# Redesigning a minibinder against a Weeksellaceae tetratricopeptide repeat protein

The surface this binder covers runs from a hydrophobic helix near the target's N-terminus, across strands and loops bearing aromatic and charged side chains, to a helix near its C-terminus. The target is a tetratricopeptide repeat protein from Weeksellaceae, and the binder is a 65-residue chain that meets it with two helices and the loop between them.

Target sequence: MKYILSVCLFLSAFFSYGQNYPFATEFVNGKIILKDLSELDGQIKWYPSQNDKLHFKSDKKAKPTKYTPDDITSFSVENLKFVPLYNFKAYADNYALVGTPTKITETFGEVVSEGKFNIYFTSIRGYNPIARTLEDYPNFVFQDANDAEKKLYAYPYRIRMKEKKYEKAKEDLYILFKDYPEIIDKIKAFKKENDFLEIIKMIEDINK

Starting binder sequence: SELLKQLKDAYEVVQNRYDSNLGYMEIMKFRKAPKFAEAYKKLVEKNKAQLDILKPLIEEAERLE

Modelled complex:
């Protein structure tokens, strides 16, 4: 009986704090480029979620202005640049209530590479009933820059999913990279624990 | 048992956080954002320490059952 209370308190400390995301919870210095191309320098806070807006303050005492992806051409924090992303499916773990894959209507993604294939990095957020908290699920997002429909294809990055789920995620990349058999061969050989950034570097070389 | 289940659930949660934070740390280093990479590194170290605590507790709970 005494040990049960101690274990409950111990476990509560493990669950008492949700997943940390450095620029999601604090305002940081940044810049917004609006759709009219005007620039705003100030303080930015953005929590990666389909429904969360970008919060902006012109100074530390101002009330925040909220922007949607439709309002913004891009925003930057440190040396990272973020752009609107629309209408794609992304991945979470098997237990998240959002499901996997899940539809993302609008969000922002970090620009990793631009060229023949655009590469973005973003996170989705889903309630996990085991953890009883919102968890972050990172995804790379790919696009053929010449595709008339501008379709986005996501791939999970370091998300705990079964290997069959990873193989299903690879099928979208086979479609995207159909003309690049060396990349397809690398993706087919990829295991979930391999460094996916090697594949990203191969695509960056194409973009050069 | 209830204790073992709670310990395993906690381990799974922390493992998912570890994987996600490690992913963010790696991409921030790849994009040369060292301030954010350092923040994620601290979270990764915290998650690893939590896993190191949970694993022997799970093993002991399994031995008692």
């Amino acid at each position: 009986m005494k040990y049960i209370l101690s274990v409950c308190l111990f476990l509560s400390a493990f669950f008492s704090y949700g997943q940390n995301y450095p620029f999601a919870t604090e305002f940081v210095n940044g810049k917004i480029i609006l759709k009219d191309l005007s620039e705003l320098d100030g303080q930015i806070k953005w929590y990666p979620s389909q429904n969360d807006k970008l919060h902006f303050k012109s100074d530390k005492k101002a009330k925040p202005t909220k922007y949607t992806p439709d309002d913004i051409t891009s925003f930057s924090v440190e040396n990272l640049k973020f752009v609107p992303l629309y209408n794609f499916k992304a991945y979470a773990d098997n237990y998240a209530l959002v499901g996997t894959p899940t539809k993302i209507t609008e969000t922002f993604g970090e620009v990793v590479s631009e060229g023949k294939f655009n590469i973005y990095f973003t996170s989705i957020r889903g309630y996990n009933p085991i953890a009883r908290t919102l968890e972050d699920y990172p995804n790379f997002v790919f696009q053929d820059a010449n595709d008339a429909e501008k379709k986005l294809y996501a791939y999970p990055y370091r998300i705990r999913m079964k290997e069959k789920k990873y193989e299903k995620a690879k099928e979208d990349l086979y479609i995207l990279f159909k003309d690049y058999p060396e990349i397809i061969d690398k993706i087919k050989a990829f295991k979930k624990e391999n460094d996916f950034l090697e594949i990203i570097k191969m695509i960056e070389d194409i973009n050069k | 048992s209830e204790l073992l289940k709670q310990l395993k659930d906690a381990y799974e949660v922390v493992q998912n956080r570890y994987d996600s934070n490690l992913g963010y740390m790696e991409i921030m280093k790849f994009r040369k954002a060292p301030k954010f990479a350092e923040a994620y590194k601290k979270l990764v170290e915290k998650n690893k320490a939590q896993l190191d605590i949970l694993k022997p507790l799970i093993e002991e709970a399994e031995r008692l059952e």

All structures and effects on binding described here are computed, not measured. Each design is made from and compared with the working design, the best one so far.

## Asn21→Asp and Phe36→Trp

This design is predicted to bind worse than the start. Binder Asn21 only grazes target Gln19, whereas Phe36, in the second helix, nestles among target Pro22, Phe23, Val77, Glu78 and Leu80. Tryptophan may be too bulky there, but the new complex cannot be modelled reliably, so neither substitution can be singled out.

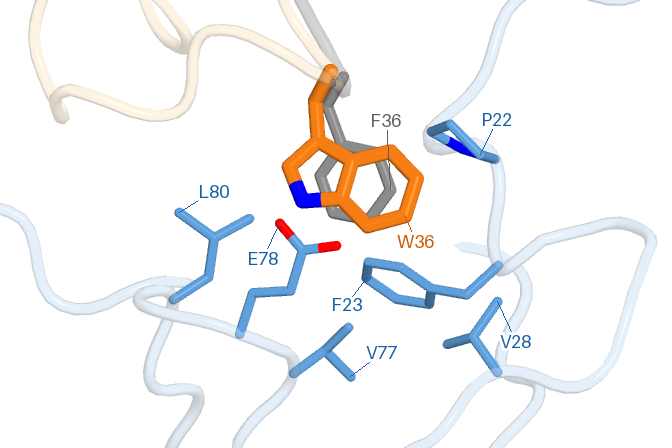
Binder Phe36→Trp near target Pro22, Phe23 and Leu80, with the old side chain gray, the new one orange and target residues blue. Dashes in these pictures mark polar contacts in a single prediction; only those that persist from model to model count as bonds in the text.

## Val13→Phe and Tyr24→His

Predicted binding is reduced. In the binder's first helix, Val13 touches target Phe15, Ile130 and Ala131, while Tyr24 lies against target Tyr21, Phe121 and Pro138 and hydrogen-bonds to Ser123. The placement of the altered binder is uncertain; crowding by phenylalanine and the shorter reach of histidine are both possible causes.

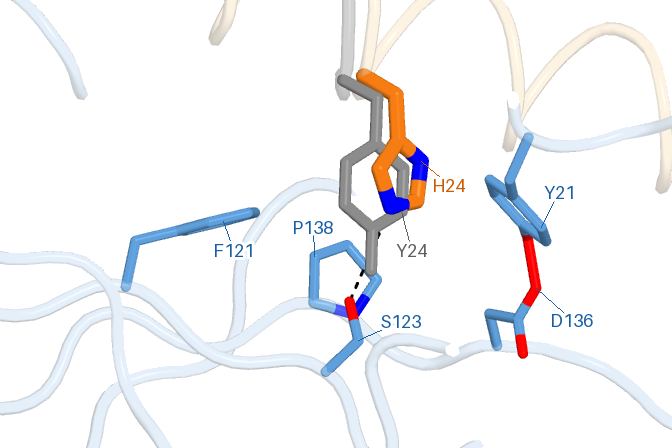
Binder Tyr24→His near target Tyr21, Phe121, Ser123 and Pro138.

## Lys35→Gly and Gln50→Trp

The pair is predicted to be deleterious. Both positions lie in the binder's second helix, Lys35 against target Glu78 and Gln50 against target Phe14. Glycine tends to weaken helices and tryptophan needs room, but no dependable binding arrangement emerges to show what matters.

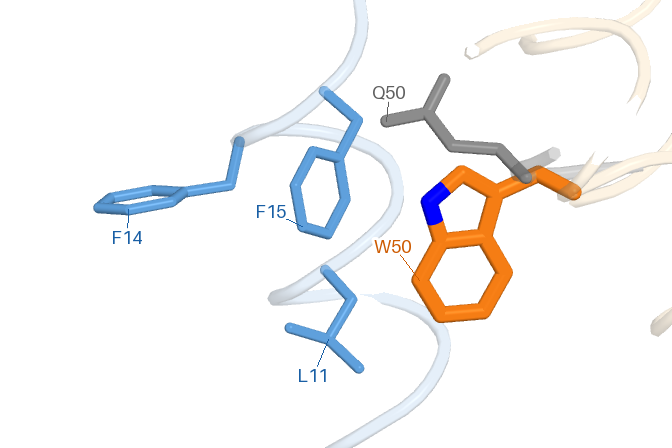
Binder Gln50→Trp near target Leu11, Phe14 and Phe15.

## Ile27→Tyr and Arg31→Lys

This design ranks better and becomes the working design. Binder Ile27 touches target Phe121 and Phe140; tyrosine keeps both, reaches Val112 and hydrogen-bonds to Glu110. Binder Lys31 preserves arginine's salt bridge to Glu110 but gives up contact with Val112. Nearby, the backbone of binder Gly23 gains a hydrogen bond to target Tyr157. A ring with a polar tip plausibly suits this hydrophobic patch with an acidic rim, though the two substitutions share the credit.

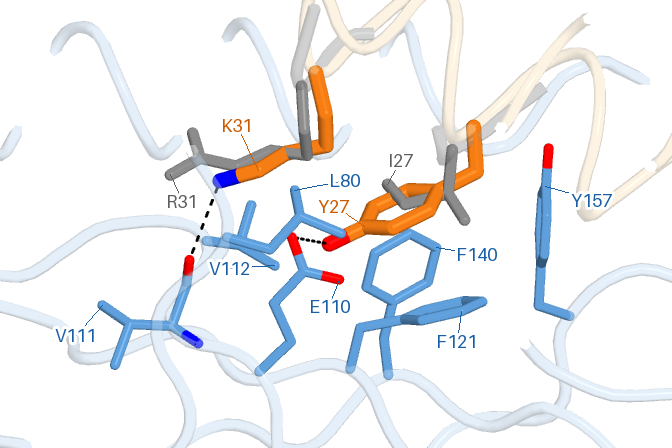
Binder Ile27→Tyr and Arg31→Lys near target Glu110, Val112, Phe121 and Phe140.

## Arg17→Trp

The substitution is predicted to be neutral, and the working design stands. Binder Arg17, in the first helix, forms a salt bridge with target Glu135. Tryptophan hydrogen-bonds to that glutamate and leans on target Phe15 instead of Gln19, suggesting that a positive charge is not essential here.

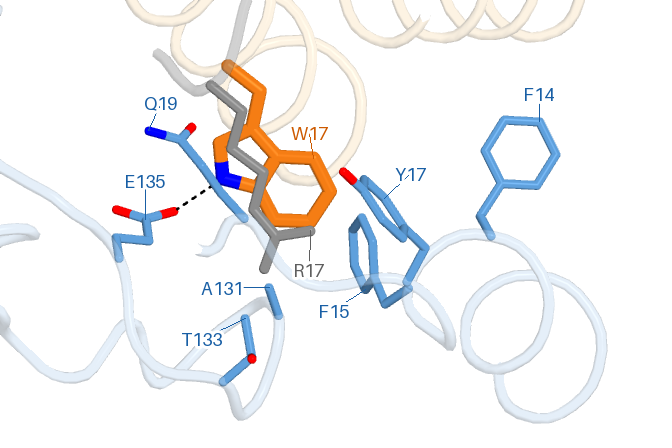
Binder Arg17→Trp near target Phe15, Gln19 and Glu135.

## Arg17→Met and Tyr40→Leu

Together these are predicted to bind worse. Binder Met17 loses the link to target Glu135 and merely brushes Gln19. In the second helix, Tyr40 rests on target Pro22 and hydrogen-bonds to the backbone of Asn20, whereas leucine makes no lasting contact. Either loss could explain the decline.

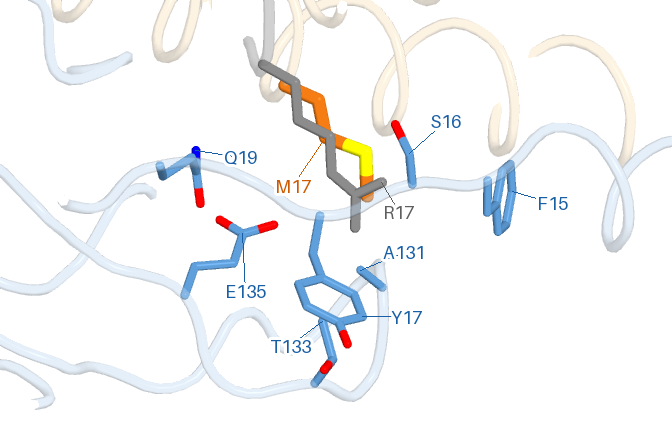
Binder Arg17→Met near target Phe15, Gln19 and Glu135.

## Lys46→Arg and Leu54→Gln

Predicted binding is essentially unchanged, so neither is kept. In the binder's second helix, Lys46 touches target Tyr17 and Leu54 touches target Phe14. Arginine finds no consistent partner and glutamine only skims target Leu11, so the original contacts seem to contribute little.

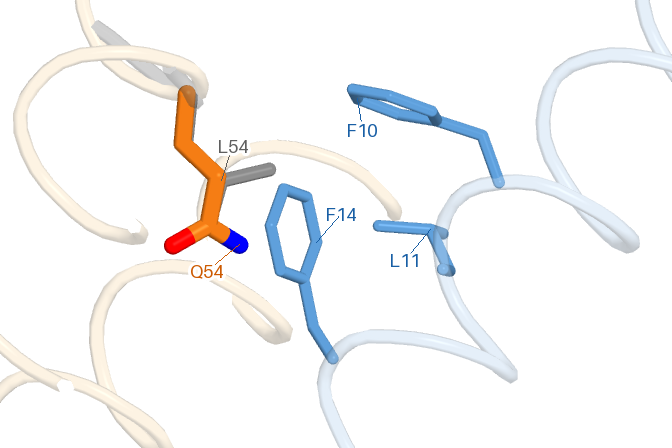
Binder Leu54→Gln near target Phe10, Leu11 and Phe14.

## Val13→Leu and Tyr27→Lys

This design ranks far worse. Binder Leu13 keeps target Phe15 and trades Ile130 for Ala131. Binder Lys27 forms a salt bridge with target Glu110 and still touches Phe121, but loses Val112 and Phe140, and the Gly23 bond to target Tyr157 disappears. A charge probably substitutes poorly for the ring, although Leu13 may contribute.

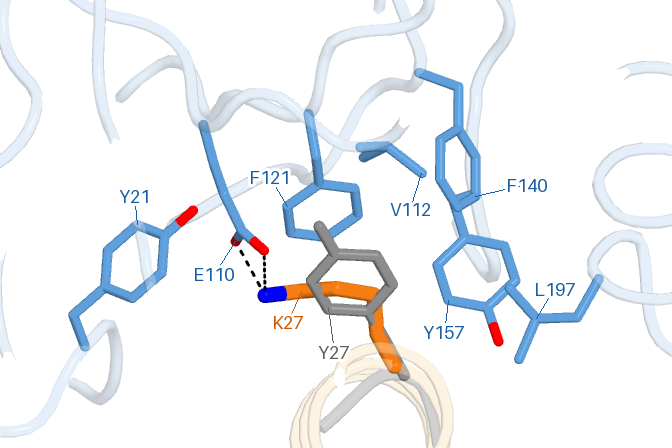
Binder Tyr27→Lys near target Glu110, Val112, Phe121 and Phe140.

## Arg17→Tyr and Lys35→Arg

The predicted effect is neutral, and the working design stays. The binder's new tyrosine hydrogen-bonds to target Glu135, as tryptophan does, and contacts target Ser16 and Tyr17. Binder Arg35 turns a faint contact with target Glu78 into a salt bridge. Binder Ala10 and Val13 lose contact with target Phe15, perhaps offsetting any gain.

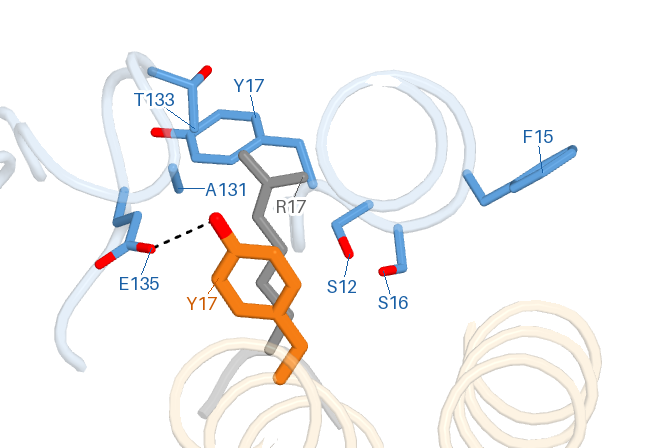
Binder Arg17→Tyr near target Ser16, Tyr17 and Glu135.

## Gly23→Asn

Predicted binding is sharply reduced. Binder Gly23, in the first helix, hydrogen-bonds through its backbone to target Tyr157. Asparagine touches Tyr157 and bonds to Arg158, but the backbone bond goes, as do contacts of binder Gln15 and Asp19 with target Arg160. The added side chain likely prevents the helix from sitting as closely.

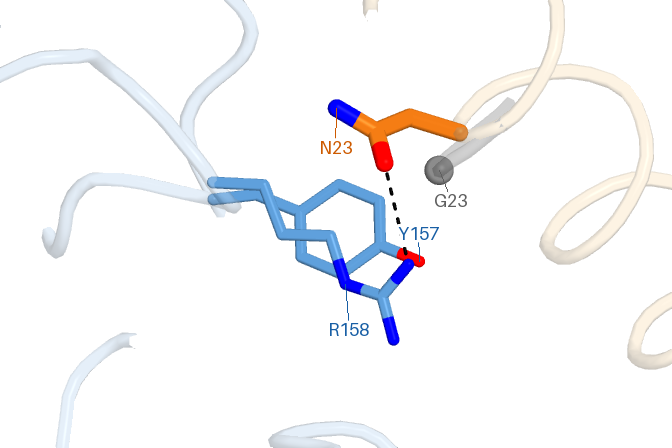
Binder Gly23→Asn near target Tyr157 and Arg158.

## Gln15→Glu and Met28→Tyr

The combination is predicted to be beneficial, and both are carried forward. In the binder's first helix, Gln15 simply touches target Arg160, whereas glutamate forms a salt bridge with it. Binder Tyr28 retains methionine's contact with target Leu80 but not its packing against Tyr21. The charge pairing is an appealing explanation, but neither substitution is tested alone.

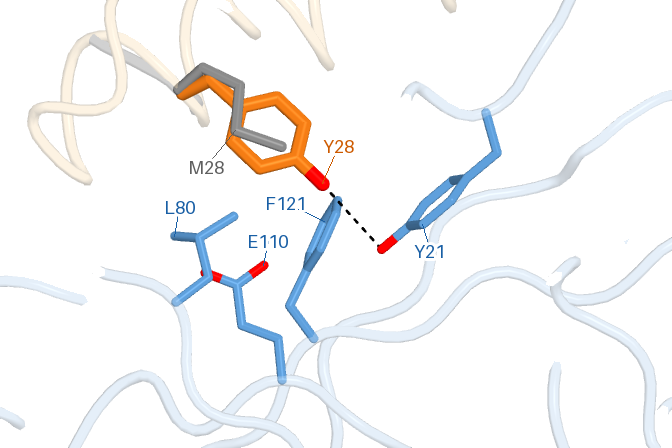
Binder Met28→Tyr near target Tyr21, Leu80, Glu110 and Phe121.

## Lys32→Arg and Ala33→Gly

This design is predicted to bind much worse. In the binder's loop, the Lys32 backbone hydrogen-bonds to target Asn79; Arg32 lies against Leu80 instead. Gly33 loses alanine's light contact with both, and binder Lys31 also loses its backbone bond to Asn79. The loop may have shifted or loosened, through either substitution.

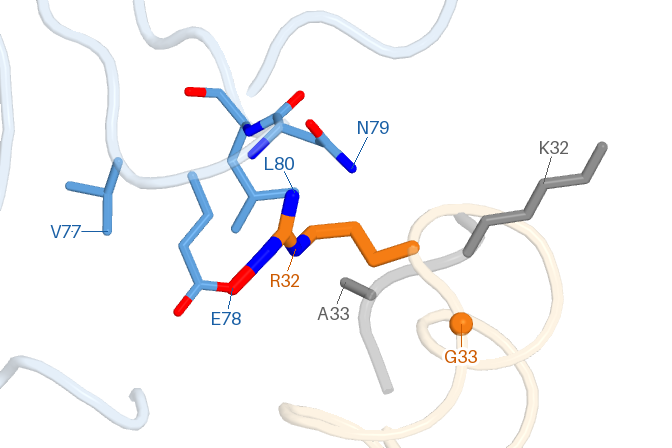
Binder Lys32→Arg and Ala33→Gly near target Glu78, Asn79 and Leu80.

## Ser20→Arg

Predicted binding is improved, and Arg20 joins the working design. Serine, midway along the binder's first helix, scarcely reaches the target. Arginine forms salt bridges with target Asp93 and Glu135, hydrogen-bonds to the Asp136 backbone and lies along Tyr137 and Pro138. Binder Asp9 and Glu12 also gain hydrogen bonds to target Tyr95 and Asn94, respectively. The gain belongs to this substitution alone, probably because a long, positive side chain complements the acidic site.

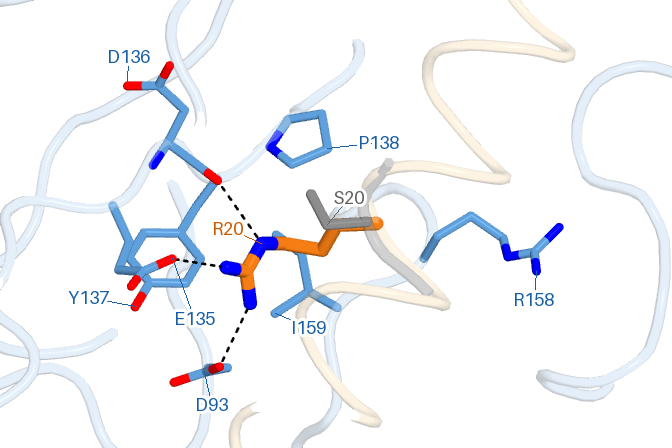
Binder Ser20→Arg near target Asp93, Glu135, Asp136, Tyr137 and Pro138.

## Asp9→Glu

The change is predicted to be neutral and is not adopted. Binder Asp9, early in the first helix, hydrogen-bonds to target Tyr95 and touches Ile130. The longer glutamate keeps only Ile130, so the Tyr95 bond appears dispensable.

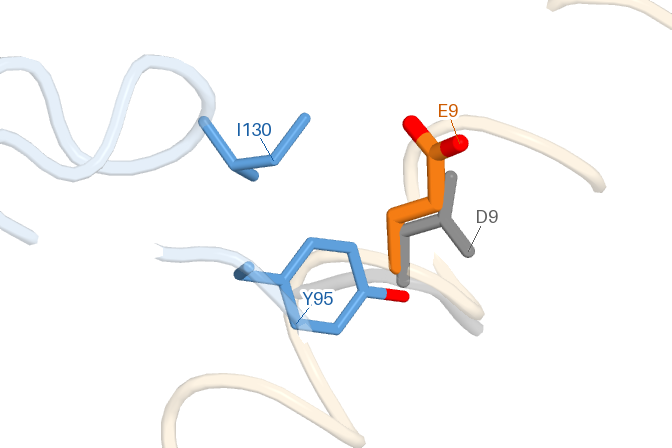
Binder Asp9→Glu near target Tyr95 and Ile130.

## Tyr27→Asn and Phe30→Tyr

This pair ranks worse. Binder Asn27 keeps only target Phe121 from tyrosine's contacts, and the Gly23 bond to target Tyr157 is again lost. Binder Phe30 rests on target Leu197, Ile200 and Lys201; tyrosine exchanges Lys201 for a hydrogen bond to Glu204. The shrinkage at position 27 seems the likelier cause.

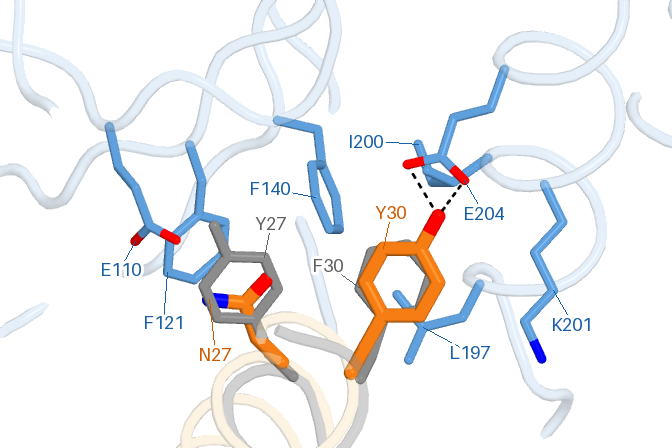
Binder Tyr27→Asn and Phe30→Tyr near target Glu110, Phe121, Leu197 and Glu204.

## Leu54→Asp

Predicted binding barely changes, and leucine stays. Binder Asp54 leaves target Phe14 and touches Leu9. Since glutamine is also tolerated, this position probably does not need a hydrophobic side chain.

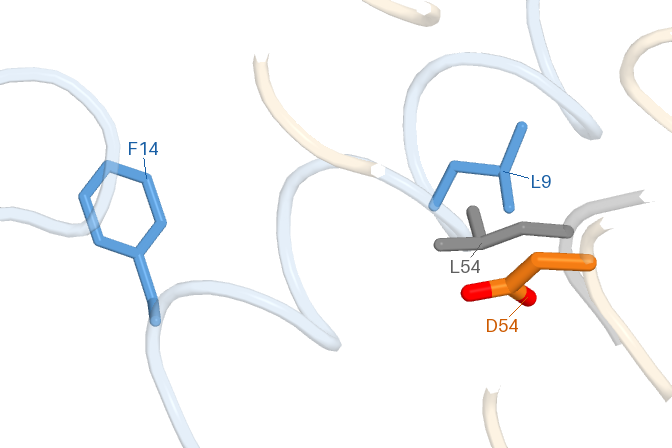
Binder Leu54→Asp near target Leu9 and Phe14.

## Phe30→Tyr and Lys31→Val

This design ranks about the same and is set aside. Binder Tyr30 again bonds to target Glu204. Binder Val31 loses lysine's contacts with target Leu80, Glu110 and Val111 but keeps the backbone bond to Asn79. Unless the effects cancel, the Glu110 salt bridge is expendable, and the earlier decline with Tyr30 points to Asn27.

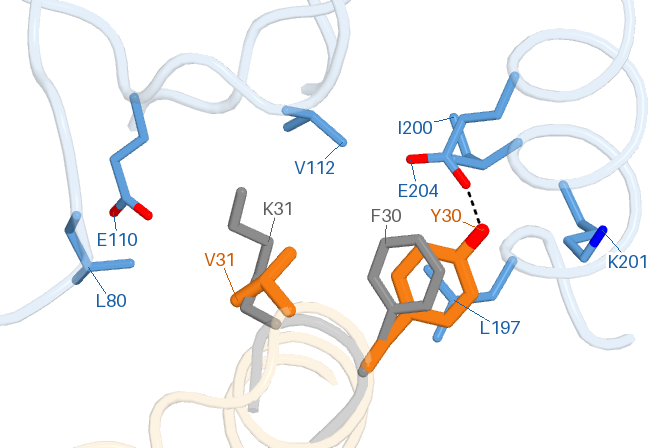
Binder Phe30→Tyr and Lys31→Val near target Leu80, Glu110, Leu197 and Glu204.

## Ala33→Tyr

The substitution is predicted to be neutral, so alanine remains. From the binder's loop, tyrosine hydrogen-bonds to target Glu78 and presses on Leu80, which alanine hardly reaches. Binder Tyr28 loses its own contact with Leu80, so one ring may simply displace another.

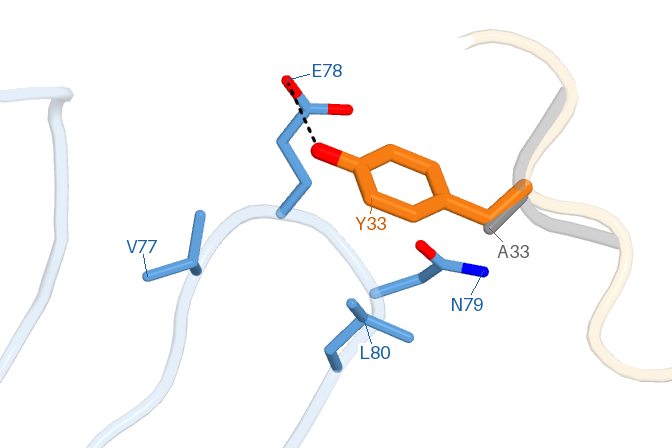
Binder Ala33→Tyr near target Glu78, Asn79 and Leu80.

## The overall best design

The best design carries Gln15→Glu, Ser20→Arg, Ile27→Tyr, Met28→Tyr and Arg31→Lys, all in the first helix. It is predicted to bind far better than the start, and its interface is modelled with confidence.

Final binder sequence: SELLKQLKDAYEVVENRYDRNLGYMEYYKFKKAPKFAEAYKKLVEKNKAQLDILKPLIEEAERLE

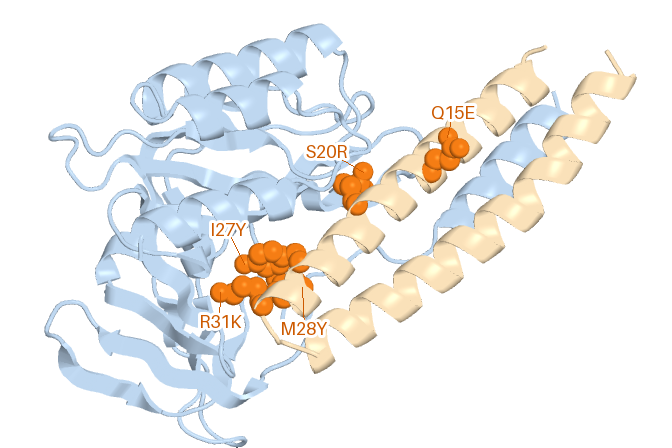
The whole final complex, with the target pale blue, the binder pale orange and side chains that differ from the start as orange spheres.

## What this target wants from a binder

The predictions favor a closely seated first helix. The clearest preferences, each from a single substitution, are arginine at binder position 20, reaching target Asp93 and Glu135, and glycine at 23, beside target Tyr157. Paired substitutions support tyrosine at 27, spanning target Phe121, Phe140 and Glu110, and glutamate at 15, facing target Arg160, together with tyrosine at 28 against target Leu80.

Binder position 17 accepts arginine, tryptophan or tyrosine, all able to bond to target Glu135, and position 30 accepts phenylalanine or tyrosine against target Leu197 and Ile200. Positions 9, 31, 46 and 54 appear forgiving. Binder Val13, Tyr24, Phe36, Tyr40 and Gln50 are safest left alone, though each is changed only in a pair.

The predictions argue against adding bulk at binder position 23, replacing the ring at 27 with lysine or asparagine, and disturbing the loop backbone's bonds to target Asn79. They also show that a new hydrogen bond or salt bridge may bring no benefit when existing contacts are lost along with it.